Designing a minibinder against an antitoxin Xre-like helix-turn-helix domain-containing protein

The binder covers a mostly helical surface of this antitoxin Xre-like protein, where valine, leucine and alanine side chains lie among charged residues and tyrosines. The binder itself is a helical protein of 64 residues. All structures and outcomes here are computed predictions rather than measurements, and real binding may differ.

Target sequence: MLATNRVQAKTVNKVESRVLAKAVTKLFKYWGISQDAQCSLLGISPSSRKKIKSMEEGLVGIPTGRDSYERVGYLLAIHKALRLLYPQNPELLYGWVTMRNQKFDGRTPLEVMTEDGYLGIAKVSRYLDMNRVH

Starting binder sequence: SIYRFLASFFSSPDEAFEFFVDYLDEMTDDDVEEVIEILESFADGPDAETVREYIEEIRELRRR

Computed backbone of the complex, before any changes:
Amino acid sequence: MLATNRVQAKTVNKVESRVLAKAVTKLFKYWGISQDAQCSLLGISPSSRKKIKSMEEGLVGIPTGRDSYERVGYLLAIHKALRLLYPQNPELLYGWVTMRNQKFDGRTPLEVMTEDGYLGIAKVSRYLDMNRVH
Amino acid sequence: SIYRFLASFFSSPDEAFEFFVDYLDEMTDDDVEEVIEILESFADGPDAETVREYIEEIRELRRR
Repeated sequence: MLATNRVQAKTVNKVESRVLAKAVTKLFKYWGISQDAQCSLLGISPSSRKKIKSMEEGLVGIPTGRDSYERVGYLLAIHKALRLLYPQNPELLYGWVTMRNQKFDGRTPLEVMTEDGYLGIAKVSRYLDMNRVH
Repeated sequence: SIYRFLASFFSSPDEAFEFFVDYLDEMTDDDVEEVIEILESFADGPDAETVREYIEEIRELRRR
């Protein structure tokens, strides 16, 4: 019942894919995270990091992959949730993912997302959704 | 469409318009209306005039 933020590949055309790619890479810049972390969040090899530059420029869409669009959907949902939680605090809005968090046993949310893969990204997104309700 | 996932992505109508403007020629009419809805989300705040100006600009670009 908590699948409301999913983006599925078969419902996304080429223009939409380029828009999503530009949005998620803009989010990575707001978070100030490394290219290795960006590749990990997108589920692509570090050897494909040049694709990130093309995504930023609006030239290519989301990389093809099993979970690629679902990852992007959760990442954008994380940003949406943080904007709702911290509408007037840009330091928390953009810094939250790199801050250590007791709810993740001392890991940062970024560590959870990069180390635990797709399920880690989903976990962080769902955690933020539960906090908005509370 | 997927553009509603970006509804809360932007912090200002300026940011939203600048993000989408280069894609407007490639979008369907329904997609463009979703972008207009994103801009309208700022209309209840101090940017109401800016929102109206951007929406009119989008509609003018689409009339060509």

The first design is Y3F/L6Y/F19L. In the binder's first helix, Y3 touches target E16 and V19, and L6 touches target A23 and L76. F19, in the second helix, lies against target V19, K22 and A23. The variant is predicted to bind far more loosely than the start and is dropped. It has no reliable placement on the target, so the contacts cannot show which change is responsible.

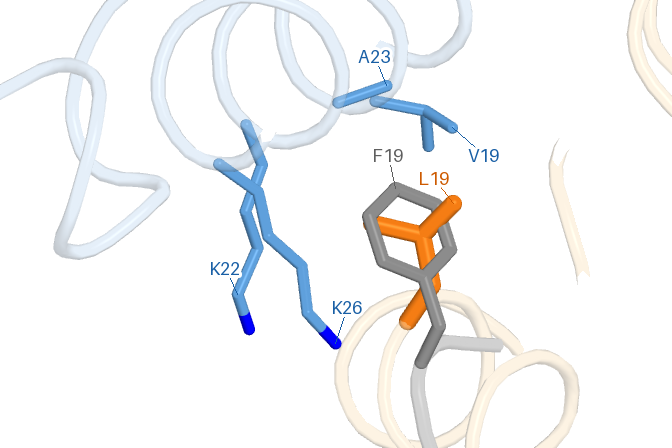
F19L is shown with the old side chain in gray, the new one in orange, and target V19, K22, A23 and K26 in blue. The close-ups each come from a single predicted structure, whose polar contacts are dashed; the discussion ignores those that don't recur across predictions.

Next comes S8Y/S11Q/E26I. In the binder's first loop, S8 touches target K80 and hydrogen-bonds through the backbone to target R83, which S11 grazes. E26, in the second helix, meets target V15 and forms a salt bridge with target R18. Predicted binding is about preserved, and the start remains the best design so far. Y8 adds target L84 and Q11 hydrogen-bonds to target R83 and Y94, while I26 loses the salt bridge. Gains and losses may cancel.

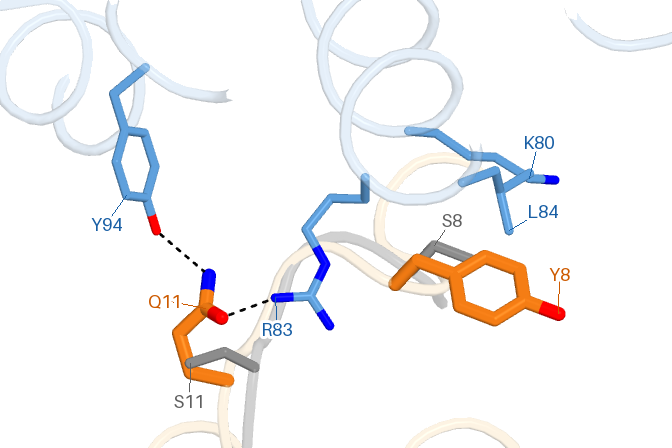
S8Y and S11Q are shown with target K80, R83, L84 and Y94.

I2P/F5L/S11Q alters the first helix and loop. I2 rests on target E16 and L20, F5 on target N5 and V7, and S11 just reaches target R83. The modelled effect on binding is favorable, and all three changes carry forward. P2 keeps target E16, L5 meets target L76, Q11 hydrogen-bonds to target Y94, and binder L6 gains target L20. Packing among the leucines may help, though no change can be credited alone.

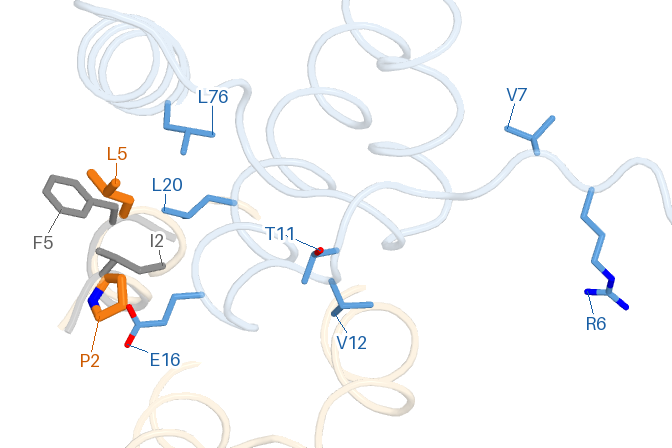
I2P and F5L are shown with target residues including V7, E16, L20 and L76.

Q11P replaces the loop glutamine that hydrogen-bonds to target Y94. Binding is expected to be on par with the best design so far, and Q11 stays. Proline only brushes target Y30 and R83, which suggests that the hydrogen bond is dispensable.

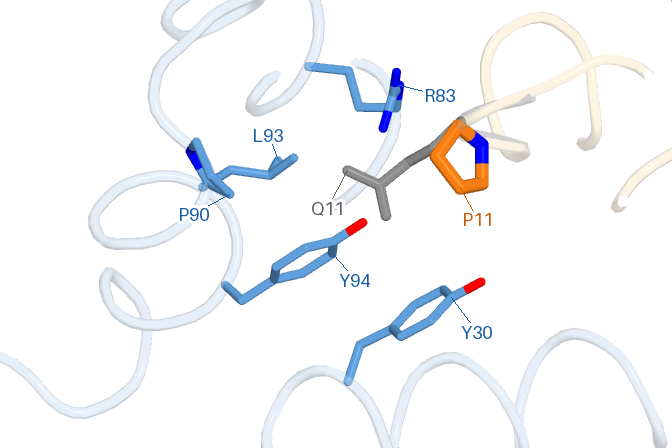
Q11P is shown with target Y30, R83, P90, L93 and Y94.

L6Y/F19E/M27R changes L6, which sits on target L20, A23 and L76, and F19, which covers target V19, K22 and A23. M27, in the binder's second loop, lightly touches target V15 and V19. Predicted binding is greatly diminished, and the changes are discarded. No dependable complex emerges. A bulkier residue at position 6 or a charge at position 19 could disrupt nonpolar packing, but the effects cannot be separated.

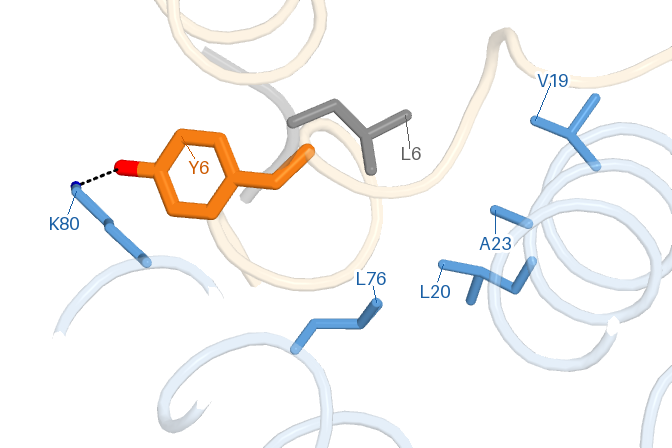
L6Y is shown with target V19, L20, A23, L76 and K80.

L6M changes only the first-helix leucine lying on target L20, A23 and L76. The computed effect on binding is strongly unfavorable, so L6 stays. Again the binder cannot be placed with confidence. Methionine is also hydrophobic, so the site may depend on leucine's shorter, branched shape, which would fit both designs containing L6Y.

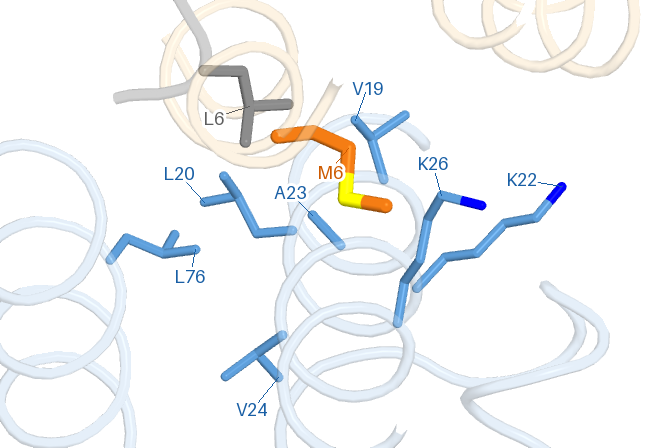
L6M is overlaid on the earlier design's pose, with target residues including L20, A23 and L76.

F10L replaces a loop phenylalanine whose link to the target is a backbone hydrogen bond with R83. The variant is predicted to bind far more loosely than the best design so far and is dropped. L10 makes no lasting target contact, and binder L6 loses target L20 and L76 while gaining V19. The ring may support the binder's own structure and so position its neighbors.

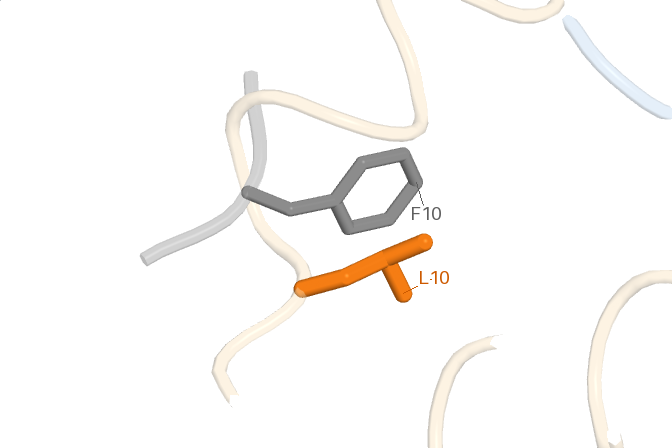
F10L is shown with no target residue close enough to draw.

T28N changes a second-loop threonine that has no stable contact with the target. Modelled binding is preserved, and T28 stays. Asparagine makes no stable contact either, as might be expected for a polar swap away from the interface.

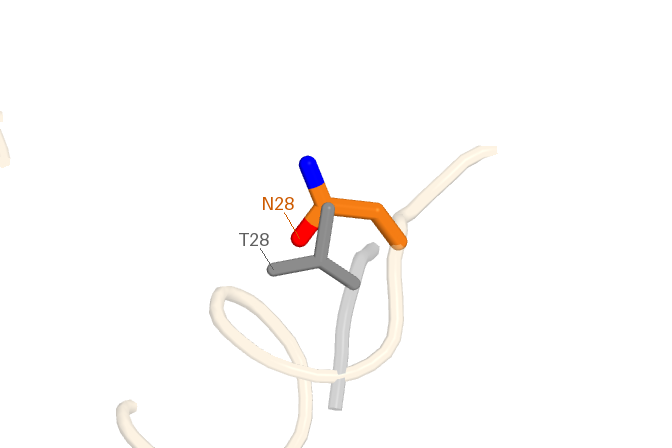
T28N is shown with no target residue in drawing range.

P2K/E15W/D31L alters all three binder helices. P2 touches target E16, and D31 puts a like charge near that same residue. E15 forms a salt bridge with target K26 and a hydrogen bond with target Y30. The predicted effect on binding is strongly unfavorable, and none is kept. K2 reaches target L20, Y69 and G73, W15 rests on target Y30 without either polar link, and L31 has no lasting contact. Losing those links may outweigh any relief of repulsion, although the other changes could also do harm.

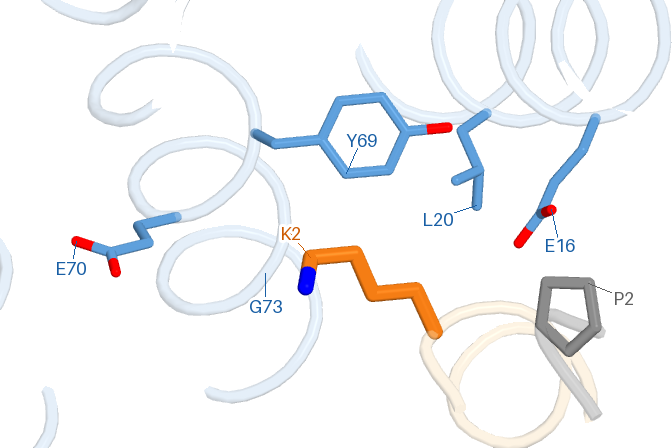
P2K is shown with target E16, L20, Y69, E70 and G73.

L5S puts serine in place of the first-helix leucine touching target L76. Binding is expected to be looser than in the best design so far, so L5 stays. Serine has no consistent target contact and is probably too small and polar to cover this hydrophobic spot.

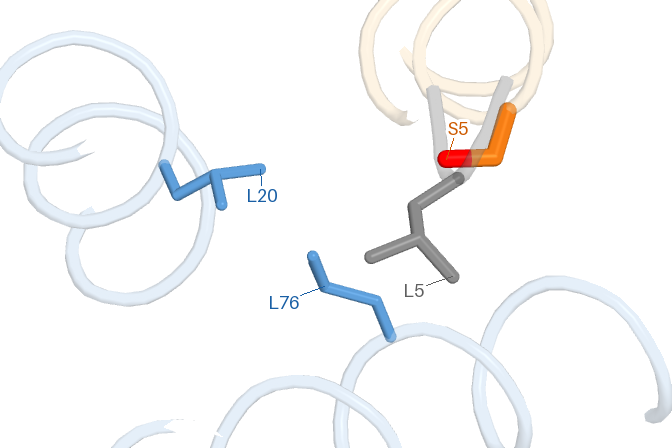
L5S is shown with target L20 and L76.

Q11F returns to the loop residue that hydrogen-bonds to target Y94. Predicted binding is diminished, and the change is dropped. Phenylalanine lies against target R83, L93 and Y94, but binder E15 loses its salt bridge to target K26. Since proline is tolerated here without the hydrogen bond, the likelier cost is a shift caused by the bulky ring.

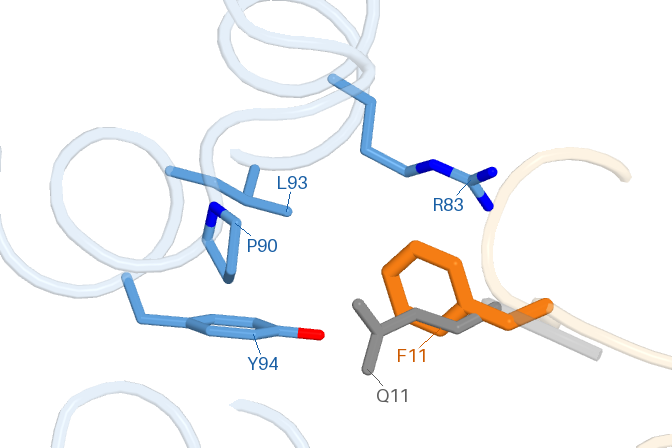
Q11F is shown with target R83, P90, L93 and Y94.

E15A shortens the second-helix glutamate that pairs with target K26 and hydrogen-bonds to target Y30. The computed effect on binding is unfavorable, and E15 stays. Alanine holds neither partner. Made alone, this change suggests that the carboxylate's polar links contribute to the interface.

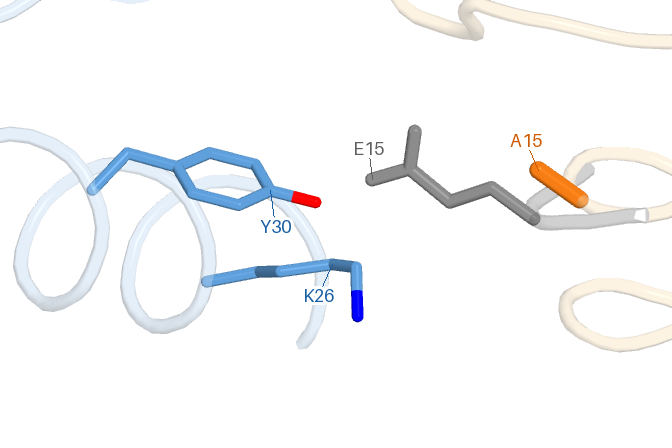
E15A is shown with target K26 and Y30.

Y23F removes the hydroxyl from a second-helix ring lying on target V15, R18, V19 and K22. The variant is predicted to bind more tightly and becomes the best design so far. F23 keeps those contacts and adds target G58, while binder F19 gains a backbone hydrogen bond with target K22. A fully nonpolar ring may settle better among the valines and the carbon stems of arginine and lysine.

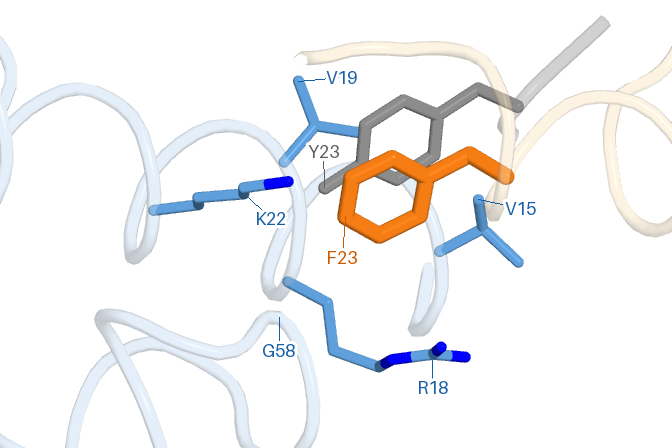
Y23F is shown with target V15, R18, V19, K22 and G58.

S8G removes the side chain from a loop residue with a backbone hydrogen bond to target R83. Modelled binding is preserved, and S8 stays. Glycine makes the same bond, so the serine side chain probably adds little.

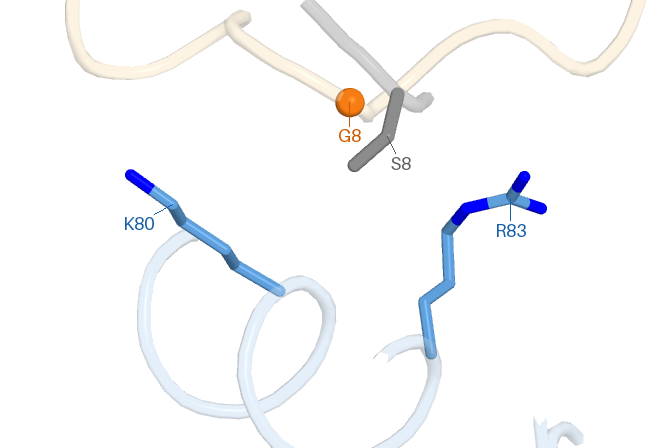
S8G is shown with target K80 and R83.

R4Q removes the charge from a first-helix position with no persistent target contact. The expected effect on binding is neutral, and R4 stays. Glutamine only grazes target K80, suggesting a peripheral position.

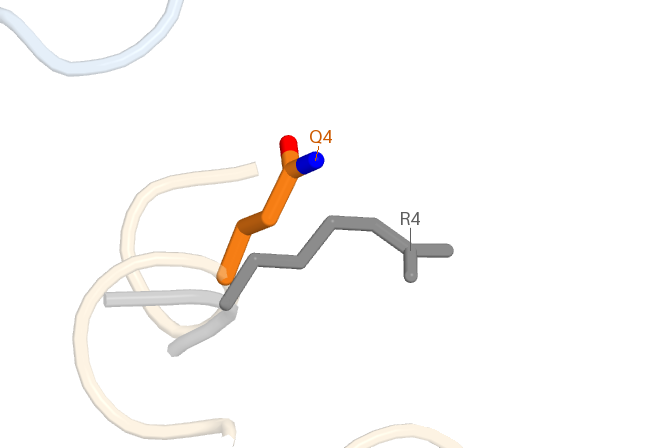
R4Q is shown with no target residue near enough to include.

Y3L replaces the first-helix tyrosine resting on target E16 and V19. The variant is predicted to bind more tightly than the best design so far and is kept. L3 retains both contacts and adds target L20. Binder L5 also reaches target L20, and P2 meets target V12. The smaller leucine may let this helix fit more closely against the hydrophobic surface.

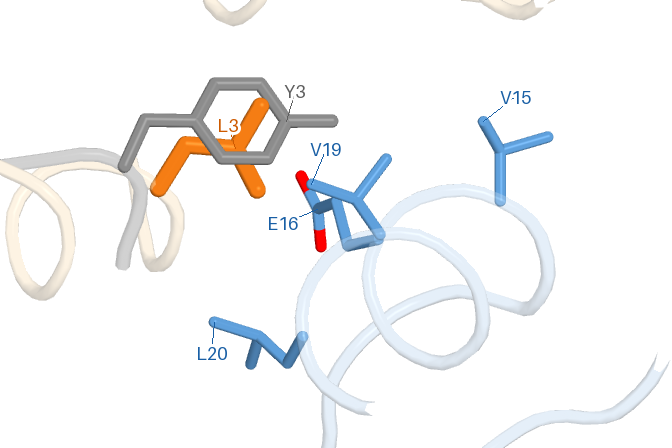
Y3L is shown with target V15, E16, V19 and L20.

The best design overall carries I2P/Y3L/F5L/S11Q/Y23F. Its predicted binding is far better than that of the start, and its interface is modelled with confidence.

Final binder sequence: SPLRLLASFFQSPDEAFEFFVDFLDEMTDDDVEEVIEILESFADGPDAETVREYIEEIRELRRR

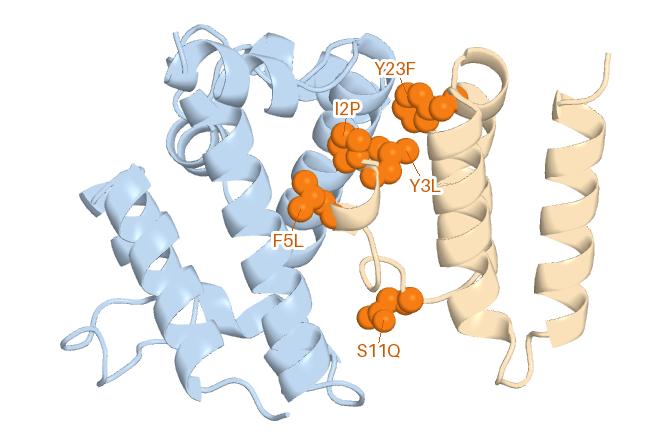
The whole final complex is shown with the target in pale blue, the binder in pale orange, and side chains that differ from the start as orange spheres.

Against this target, the predictions favor closely fitting hydrophobic side chains over target V19, L20, A23 and L76. The binder's first helix supplies leucines at positions 3, 5 and 6, and its second supplies phenylalanines at 19 and 23, although position 19 is never changed alone. Binder F9, also untested, lies against target A23, K26, L27, L76 and H79. Beside it, phenylalanine is favored over leucine at position 10, perhaps as internal support.

Around that patch, the predictions favor glutamate at binder position 15, facing target K26 and Y30. The loop meets target R83 through backbone hydrogen bonds, and binder positions 4, 8 and 28 tolerate the changes tried. The predictions argue against replacing L6, even with methionine, putting a small polar residue at position 5, removing the carboxylate at 15, or placing a bulky ring at 11, despite the extra packing it brings.